The target is the alpha chain of sarcoplasmic calcium-binding protein from Penaeus vannamei.

Target sequence: MAYSWDNRVKYVVRYMYDIDNNGFLDKNDFECLAVRNTLIEGRGEFSADAYANNQKIMRNLWNEIAELADFNKDGEVTVDEFKQAVQKHCQGKKYGDFPGAFKVFIANQFKAIDVNGDGKVGLDEYRLDCITRSAFAEVKEIDDAYNKLTTEDDRKAGGLTLERYQDLYAQFISNPDESCSACYLFGPLKVVQ

Starting minibinder sequence: MEDIEDEKEKILELKESGEINRREAFSLLDKLAFKIYREDGGMTEKTINKIMEITNFIKEIFQ

The two are predicted to dock like this:
Amino acid sequence: MAYSWDNRVKYVVRYMYDIDNNGFLDKNDFECLAVRNTLIEGRGEFSADAYANNQKIMRNLWNEIAELADFNKDGEVTVDEFKQAVQKHCQGKKYGDFPGAFKVFIANQFKAIDVNGDGKVGLDEYRLDCITRSAFAEVKEIDDAYNKLTTEDDRKAGGLTLERYQDLYAQFISNPDESCSACYLFGPLKVVQ
Amino acid sequence: MEDIEDEKEKILELKESGEINRREAFSLLDKLAFKIYREDGGMTEKTINKIMEITNFIKEIFQ
Repeated sequence: MAYSWDNRVKYVVRYMYDIDNNGFLDKNDFECLAVRNTLIEGRGEFSADAYANNQKIMRNLWNEIAELADFNKDGEVTVDEFKQAVQKHCQGKKYGDFPGAFKVFIANQFKAIDVNGDGKVGLDEYRLDCITRSAFAEVKEIDDAYNKLTTEDDRKAGGLTLERYQDLYAQFISNPDESCSACYLFGPLKVVQ
Repeated sequence: MEDIEDEKEKILELKESGEINRREAFSLLDKLAFKIYREDGGMTEKTINKIMEITNFIKEIFQ
């Protein structure tokens, strides 16, 4: 089931964090995420100052994930280890109670995807974010997912605020309800193998 | 507007020469997506279809 909690966590590991697609998370994945996030933040241009900041954020995130999820201390976090860490440290919690480096990462992601810098993630930003991650999404599915993700008030305001994005991210990773609107935060999902 | 087929050919050449791996190809996609977004004046259906075509191509050749 594409929107189950199990699939959402697998999706994060396999399609958002596991950049080299080797089946587990390691330090190199987050070094690569720093590069990619710098390009997104710079709208296709690569800033050395932005890169230094993204490196710090991603290295802190990896160190936190490894501390919480690398149970055998081998420098590799499997999907199952990541799922267990999420259950222990995120499930049933609001964004504000999430692990510290993860909160910083989530806020930084909002900044990166807010392409026009207006403090809102609107349909254009959502479309761009989706289609650079998911090769199988169709435009109509993306737009339908955005409408399921957002409230009428969100859309009237021009998109998701930071606070809304933070709450939806927290729910995406930790809410077991597969019918919650947060399931659509990263577009239409597919079953992860 | 730059021809999408030219961009796909450039990516394929870099892959076949061994100059880029899958991860580096998606970094190029990010650069291209913003270039296309700016050139087309926004995230129109035309813009989306161009970017999706390149995304699908990268996934296909790096399977």

Nothing here rests on binding measurements; every structure and every effect is a prediction.

## Mutant 1: M52Y + T55L

For the M52Y + T55L variant, the predicted binding affinity declines. Both sites lie in binder helix 3, which gains an aromatic ring and trades a small polar side chain for leucine. Neither the starting design nor the mutant docks reliably, so contacts cannot explain the decline.

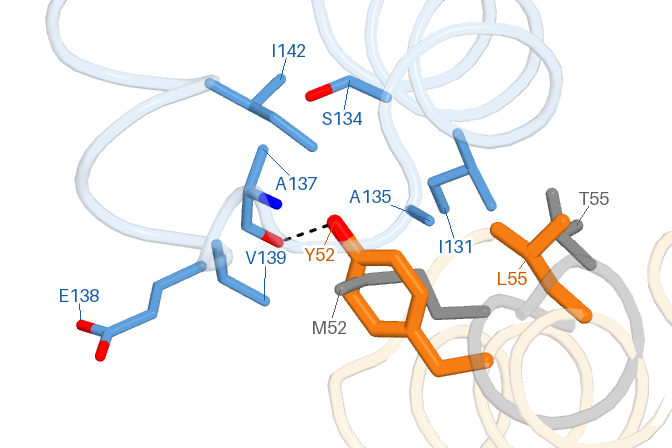
M52Y + T55L, with old side chains in gray, new ones in orange, and target residues including I131, A135 and V139 in blue. In every panel, a dashed line is a polar contact in that particular model; a bond that most other predictions lack is treated as absent in the text.

## Mutant 2: F34L + M52L

With F34L + M52L in place, the target is predicted to be engaged less well than by the parent sequence. Helix 2 loses an aromatic ring, and a flexible methionine in helix 3 becomes a branched leucine. The binding mode remains undefined, and neither substitution can be blamed individually.

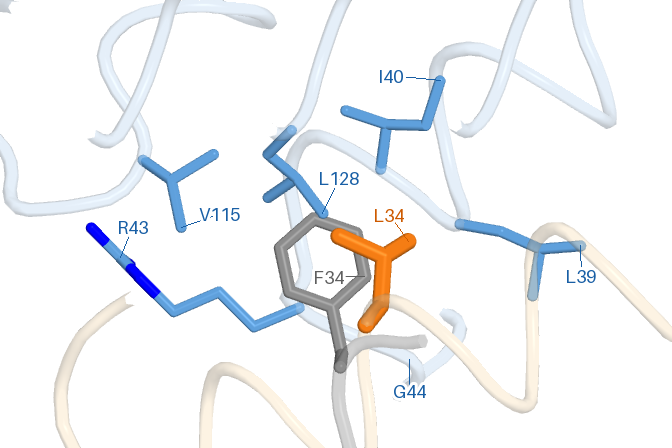
F34L with target residues I40, R43, V115 and L128.

## Mutant 3: M52I

When M52I is introduced into the parent sequence, predicted binding holds steady. Isoleucine keeps this helix 3 site hydrophobic while adding a branch near the backbone, and the binder still has no settled position on the target.

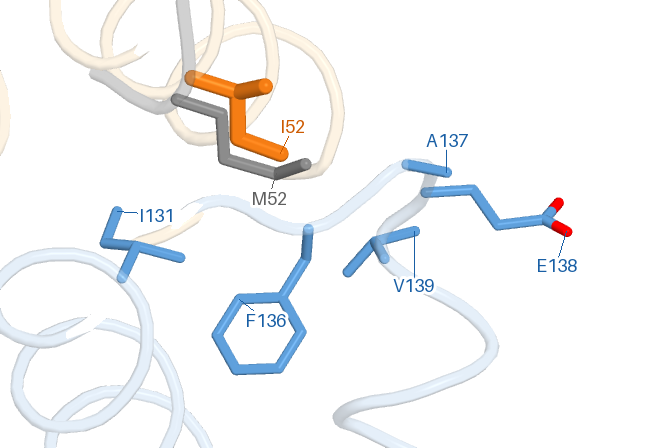
M52I with target residues I131, F136 and V139.

## Mutant 4: K31Q

For the K31Q variant, the computed affinity is about unchanged. Glutamine removes a positive charge from helix 2 but stays polar. The docking is again too uncertain to interpret, and the starting design remains the parent sequence.

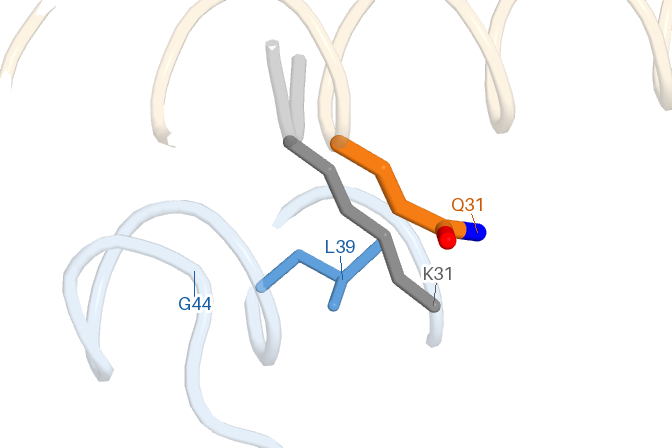
K31Q with target residues L39 and G44.

## Mutant 5: R23S + M52L

With R23S + M52L in place, the target is predicted to be engaged better than by the parent sequence. A well-defined complex now appears, with S23 in helix 2 resting against target C32 and L52 in helix 3 against target I131.

Serine may fit where a long, charged arginine could not, and leucine is a natural partner for an aliphatic surface, but their contributions cannot be separated. Both substitutions are carried forward.

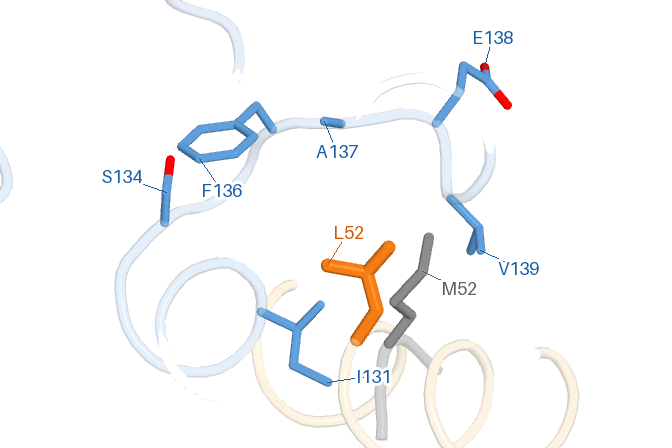
M52L with target residues I131, F136, E138 and V139.

## Mutant 6: S23E + M43Q

When S23E + M43Q is introduced, modelled binding holds steady. Binder E23 still touches target C32 and adds a hydrogen bond to target N28, but sits close to the like charge of target D20. In the binder loop, Q43 hydrogen-bonds to target D124 and keeps the backbone bond to R127, while giving up methionine's packing against R127 and L128. The gains and losses plausibly cancel, and the pair is not kept.

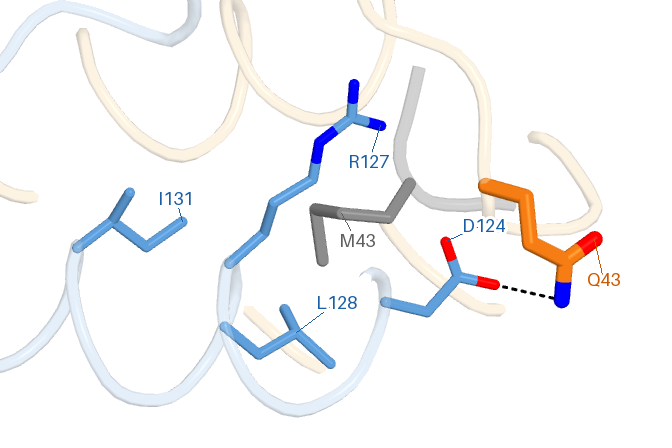
M43Q with target residues D124, R127, L128 and I131.

## Mutant 7: F34L

For the F34L variant, the predicted affinity declines. From helix 2, F34 spans target I40, R43, G44, V115 and L128, bridging segments far apart in sequence. Leucine retains only the R43 contact, and binder F26, L29 and K31 lose packing as well. The site appears to need the breadth of the ring as well as its hydrophobicity, and F34 stays.

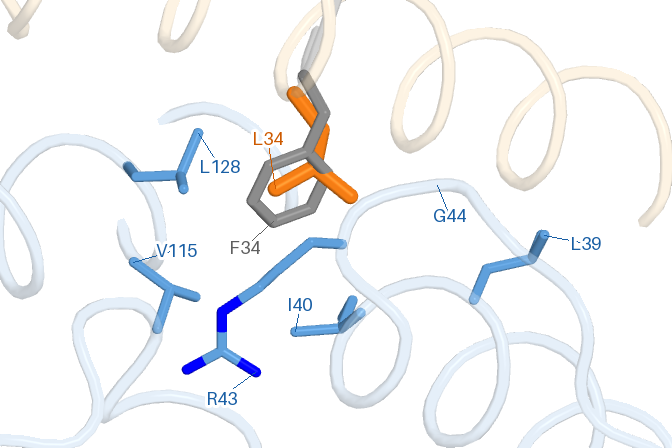
F34L with target residues I40, R43, G44, V115 and L128.

## Mutant 8: I51Q

With I51Q in place, predicted engagement of the target is far worse than for the parent sequence. I51 in helix 3 lies against target I131, and with glutamine there the binder can no longer be placed reliably. The likely cost is putting a polar amide into a hydrophobic contact. Isoleucine is retained.

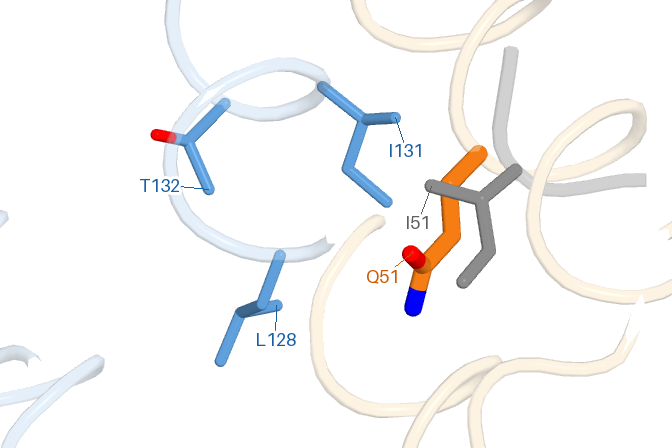
I51Q with target residues L128, I131 and T132.

## Mutant 9: K31F

When K31F is introduced into the parent sequence, computed binding declines. K31 in helix 2 leans on target L39, presumably through its methylene groups. A rigid ring may fit there less easily than a flexible chain, although the mutant gives no dependable complex in which to check this. The lysine stays.

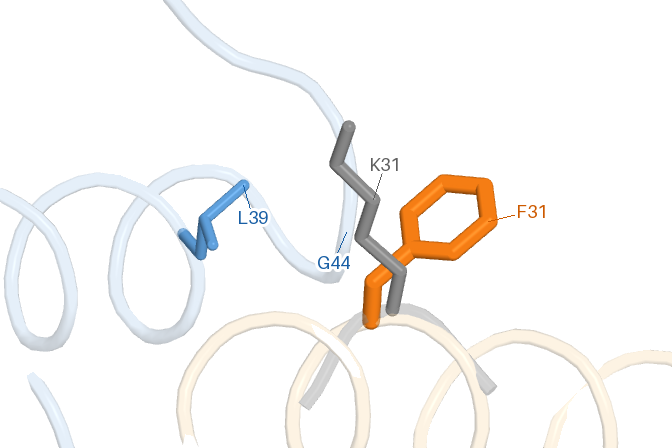
K31F with target residues L39 and G44.

## Mutant 10: D30G

For the D30G variant, the modelled affinity declines. D30 in helix 2 forms a salt bridge with target R36 and touches target L39. Glycine has no side chain for either job and may also loosen the helix. The binding mode becomes uncertain, and the substitution is dropped.

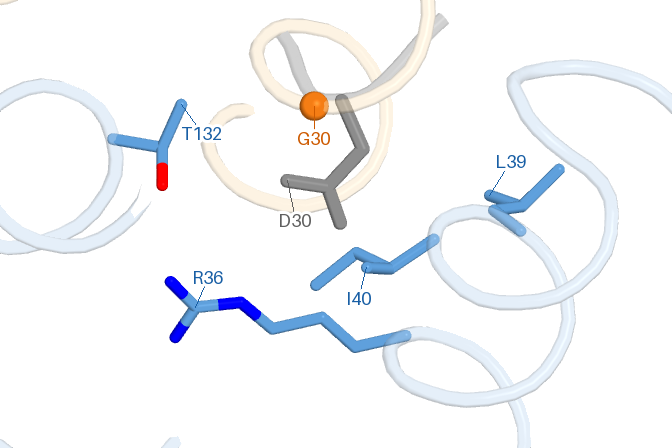
D30G with target residues R36, L39, I40 and T132.

## Mutant 11: S27N

With S27N in place, the target is predicted to be engaged better than by the parent sequence. Serine at this helix 2 site only grazes target V35, R36 and L39, whereas asparagine makes full contact with L39. Binder D30 also gains packing against target R36, and binder L52 against target F136. The extra reach seems to close a gap and help both helices settle. S27N joins the parent sequence.

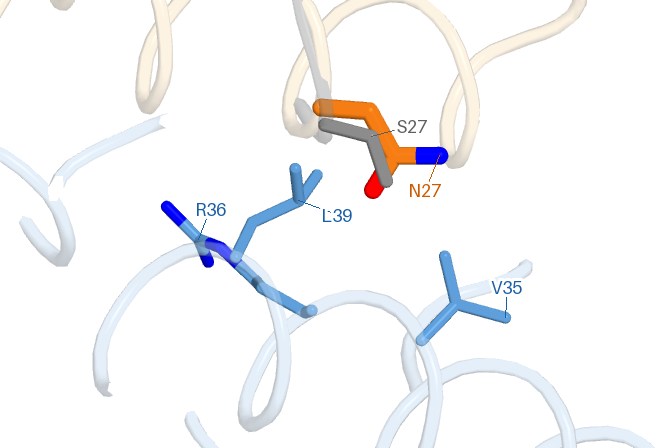
S27N with target residues V35, R36 and L39.

## Mutant 12: M43L + I48L

When M43L + I48L is introduced, predicted binding improves. Loop residue L43 keeps methionine's contacts with target D124 and L128 but loses those with R127. In helix 3, L48 exchanges target I131 for L128 while staying against R127 and V139.

Binder E45 now forms a salt bridge with target R127 and touches K140, and binder Y37 reaches target V115. The benefit may come from this wider repacking, and cannot be assigned to either leucine alone. Both are carried forward.

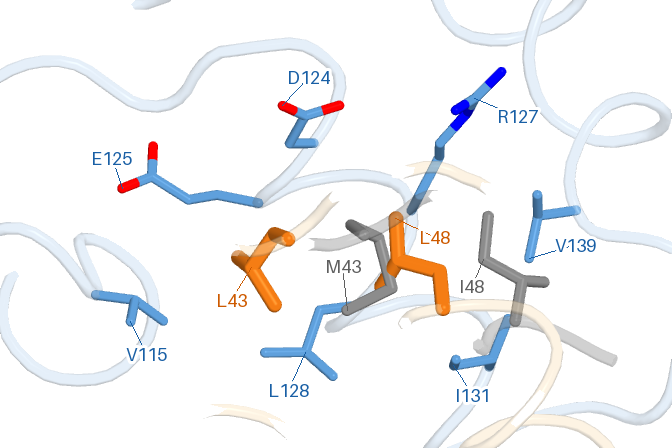
M43L + I48L with target residues D124, R127, L128, I131 and V139.

## Mutant 13: K31E + E45I

For the K31E + E45I variant, the computed affinity holds steady. Binder E31 meets target L39 as lysine did, suggesting that this contact depends little on charge. In helix 3, I45 gives up the salt bridge to target R127 but escapes the like charge of E138, and it lies against R127, V139 and K140. These effects may offset each other. The parent sequence is unchanged.

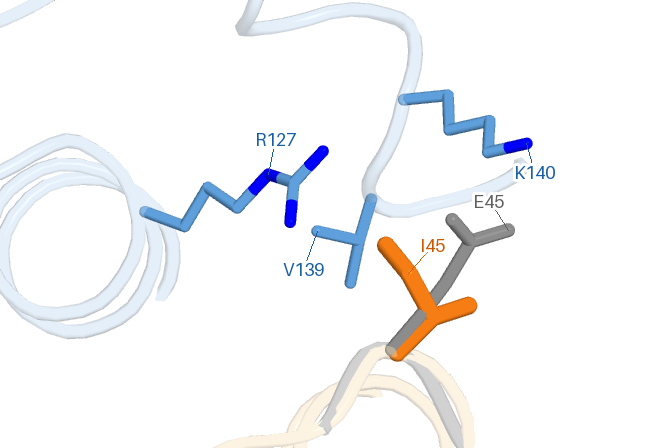
E45I with target residues R127, V139 and K140.

## Mutant 14: N27E + D30E

With N27E + D30E in place, modelled engagement of the target is far worse than for the parent sequence. The local contacts do not explain so large a drop: E27 touches target V35 as well as L39, and E30 keeps the salt bridge to target R36 while moving from I40 to T132. Binder S23 and F26 do lose their packing, so the longer side chains may displace helix 2. Neither substitution is kept.

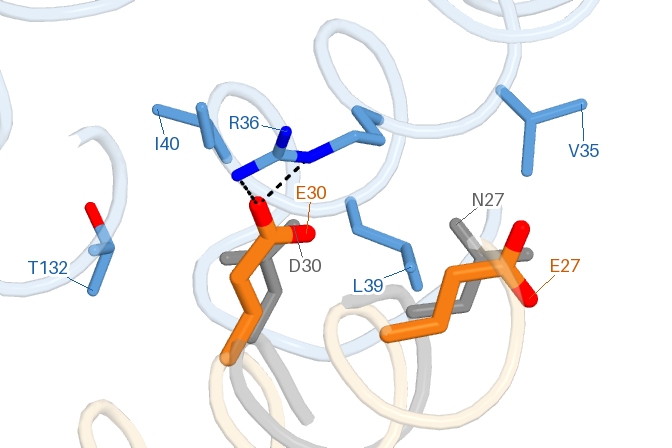
N27E + D30E with target residues V35, R36, L39, I40 and T132.

## Mutant 15: N27V + L29H

When N27V + L29H is introduced, predicted binding declines sharply. In the parent sequence these helix 2 residues meet target L39 and T132, respectively, while the mutant has no clear binding mode. Valine is a relatively poor helix former, and histidine is more polar than leucine, so either could be responsible. The pair is discarded.

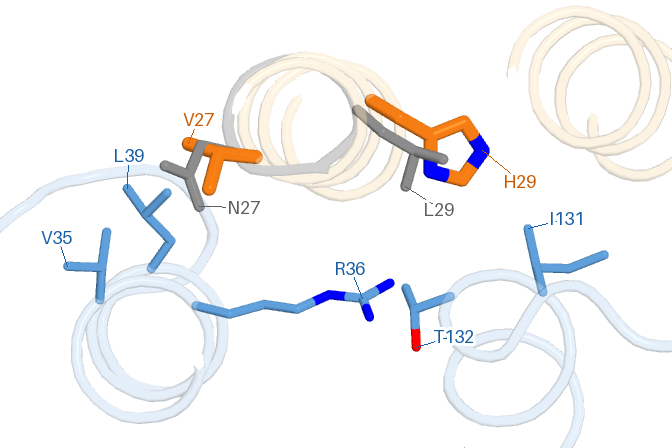
N27V + L29H with target residues V35, R36, L39, I131 and T132.

## Mutant 16: R38K + N49Y

For the R38K + N49Y variant, the predicted affinity declines. K38 in helix 2 preserves the hydrogen bond to the backbone of target R43. Y49 in helix 3 likewise preserves the bond to the backbone of target V139, and adds one to E138.

The cost may lie elsewhere, since binder D30 loses target I40, and binder E45 loses both its salt bridge to target R127 and its contact with V139. Other contacts form, however, so the cause is unclear. The parent sequence stands.

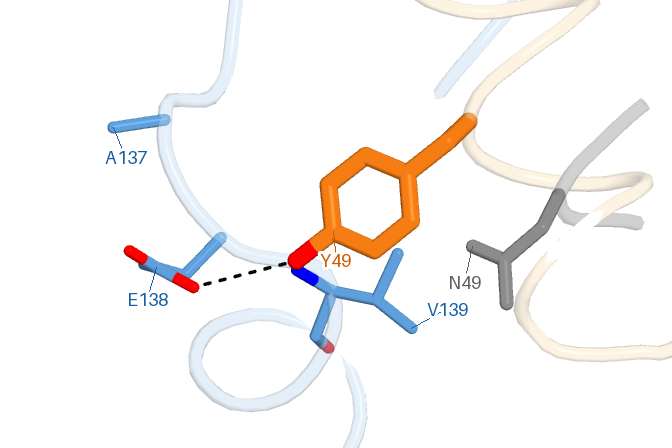
N49Y with target residues A137, E138 and V139.

## Mutant 17: F26Y

With F26Y in place, the target is expected to be engaged less well than by the parent sequence. Either ring at this helix 2 site lies against target R36. With tyrosine, binder Y37 and K31 gain contacts, but D30 loses target I40, L43 loses target D124, and E45 loses its salt bridge. The added hydroxyl may shift how the whole binder sits. F26 is retained.

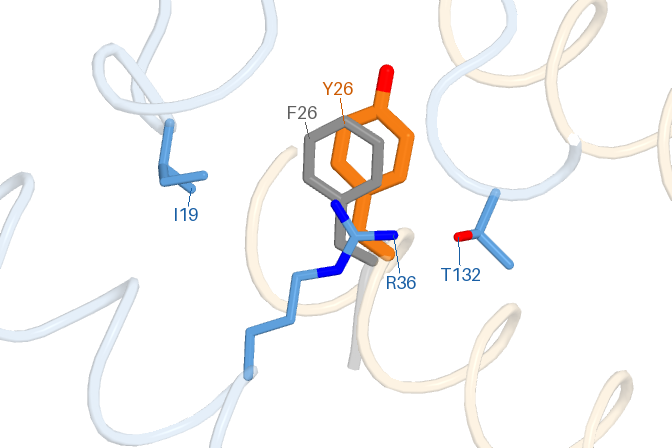
F26Y with target residues I19, R36 and T132.

## Mutant 18: K31M + F34V

When K31M + F34V is introduced, computed binding declines steeply. The substitutions replace the lysine that touches target L39 and the ring that spans target I40, V115 and L128, and the binder no longer docks convincingly. Given the result for F34L, the still smaller valine is the likelier cause, though it is not tested alone. Neither substitution is kept.

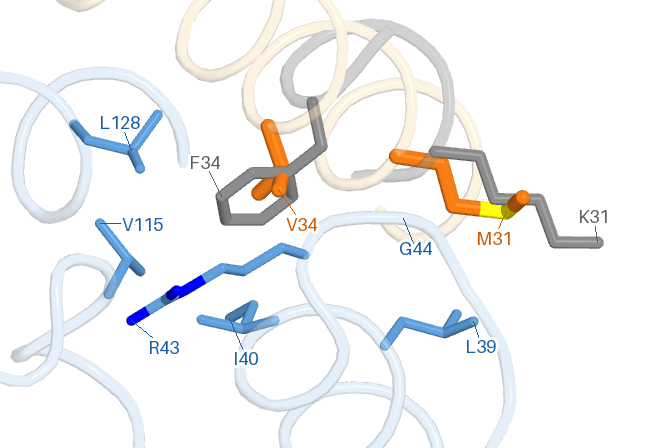
K31M + F34V with target residues L39, I40, R43, G44, V115 and L128.

## The best design and what the target favors

The best design is mutant 12, which carries R23S + S27N + M43L + I48L + L52 in place of M52. It is predicted to bind far better than the starting design, through a well-defined interface.

Final sequence: MEDIEDEKEKILELKESGEINRSEAFNLLDKLAFKIYREDGGLTEKTLNKILEITNFIKEIFQ

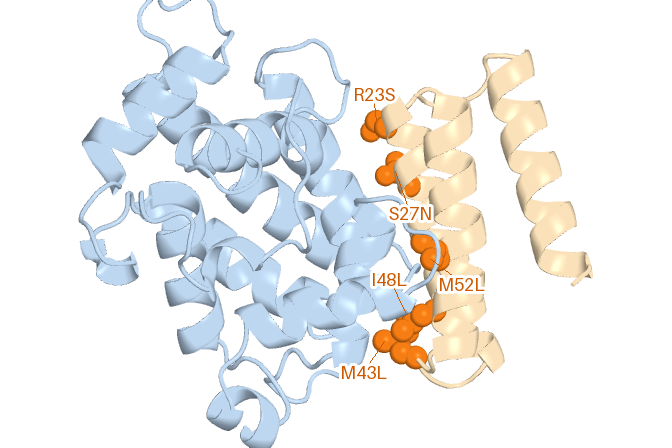
The final complex, with the target in pale blue, the binder in pale orange, and side chains that differ from the start as orange spheres.

The predictions favor a binder that lays helix 2 along the target's C32 to G44 stretch and helix 3 along R127 to K140. On helix 2, they favor phenylalanine at 34 to bridge target I40, V115 and L128, and aspartate at 30 to pair with target R36. Phenylalanine is preferred to tyrosine at 26, and asparagine to serine at 27, beside target L39. Position 31 appears to suit a flexible polar side chain, with charge mattering little.

On helix 3, the predictions favor a hydrophobic residue at 51, here isoleucine, against target L128 and I131. Leucines at 48 and 52 and at loop position 43 extend this surface, although the support for them, as for serine at 23, comes from paired substitutions. Binder R38, N49, T55 and N56 add hydrogen bonds to the target backbone, whose individual value is untested. The salt bridge from binder E45 appears replaceable by hydrophobic packing.

The clearest things to avoid in the binder are a smaller aliphatic residue at 34, a polar one at 51, glycine at 30 and an aromatic ring at 31. The pairs N27E + D30E and N27V + L29H are also strongly disfavored. A larger side chain that gains a local contact can still lower predicted affinity, so each substitution is best judged across the whole interface.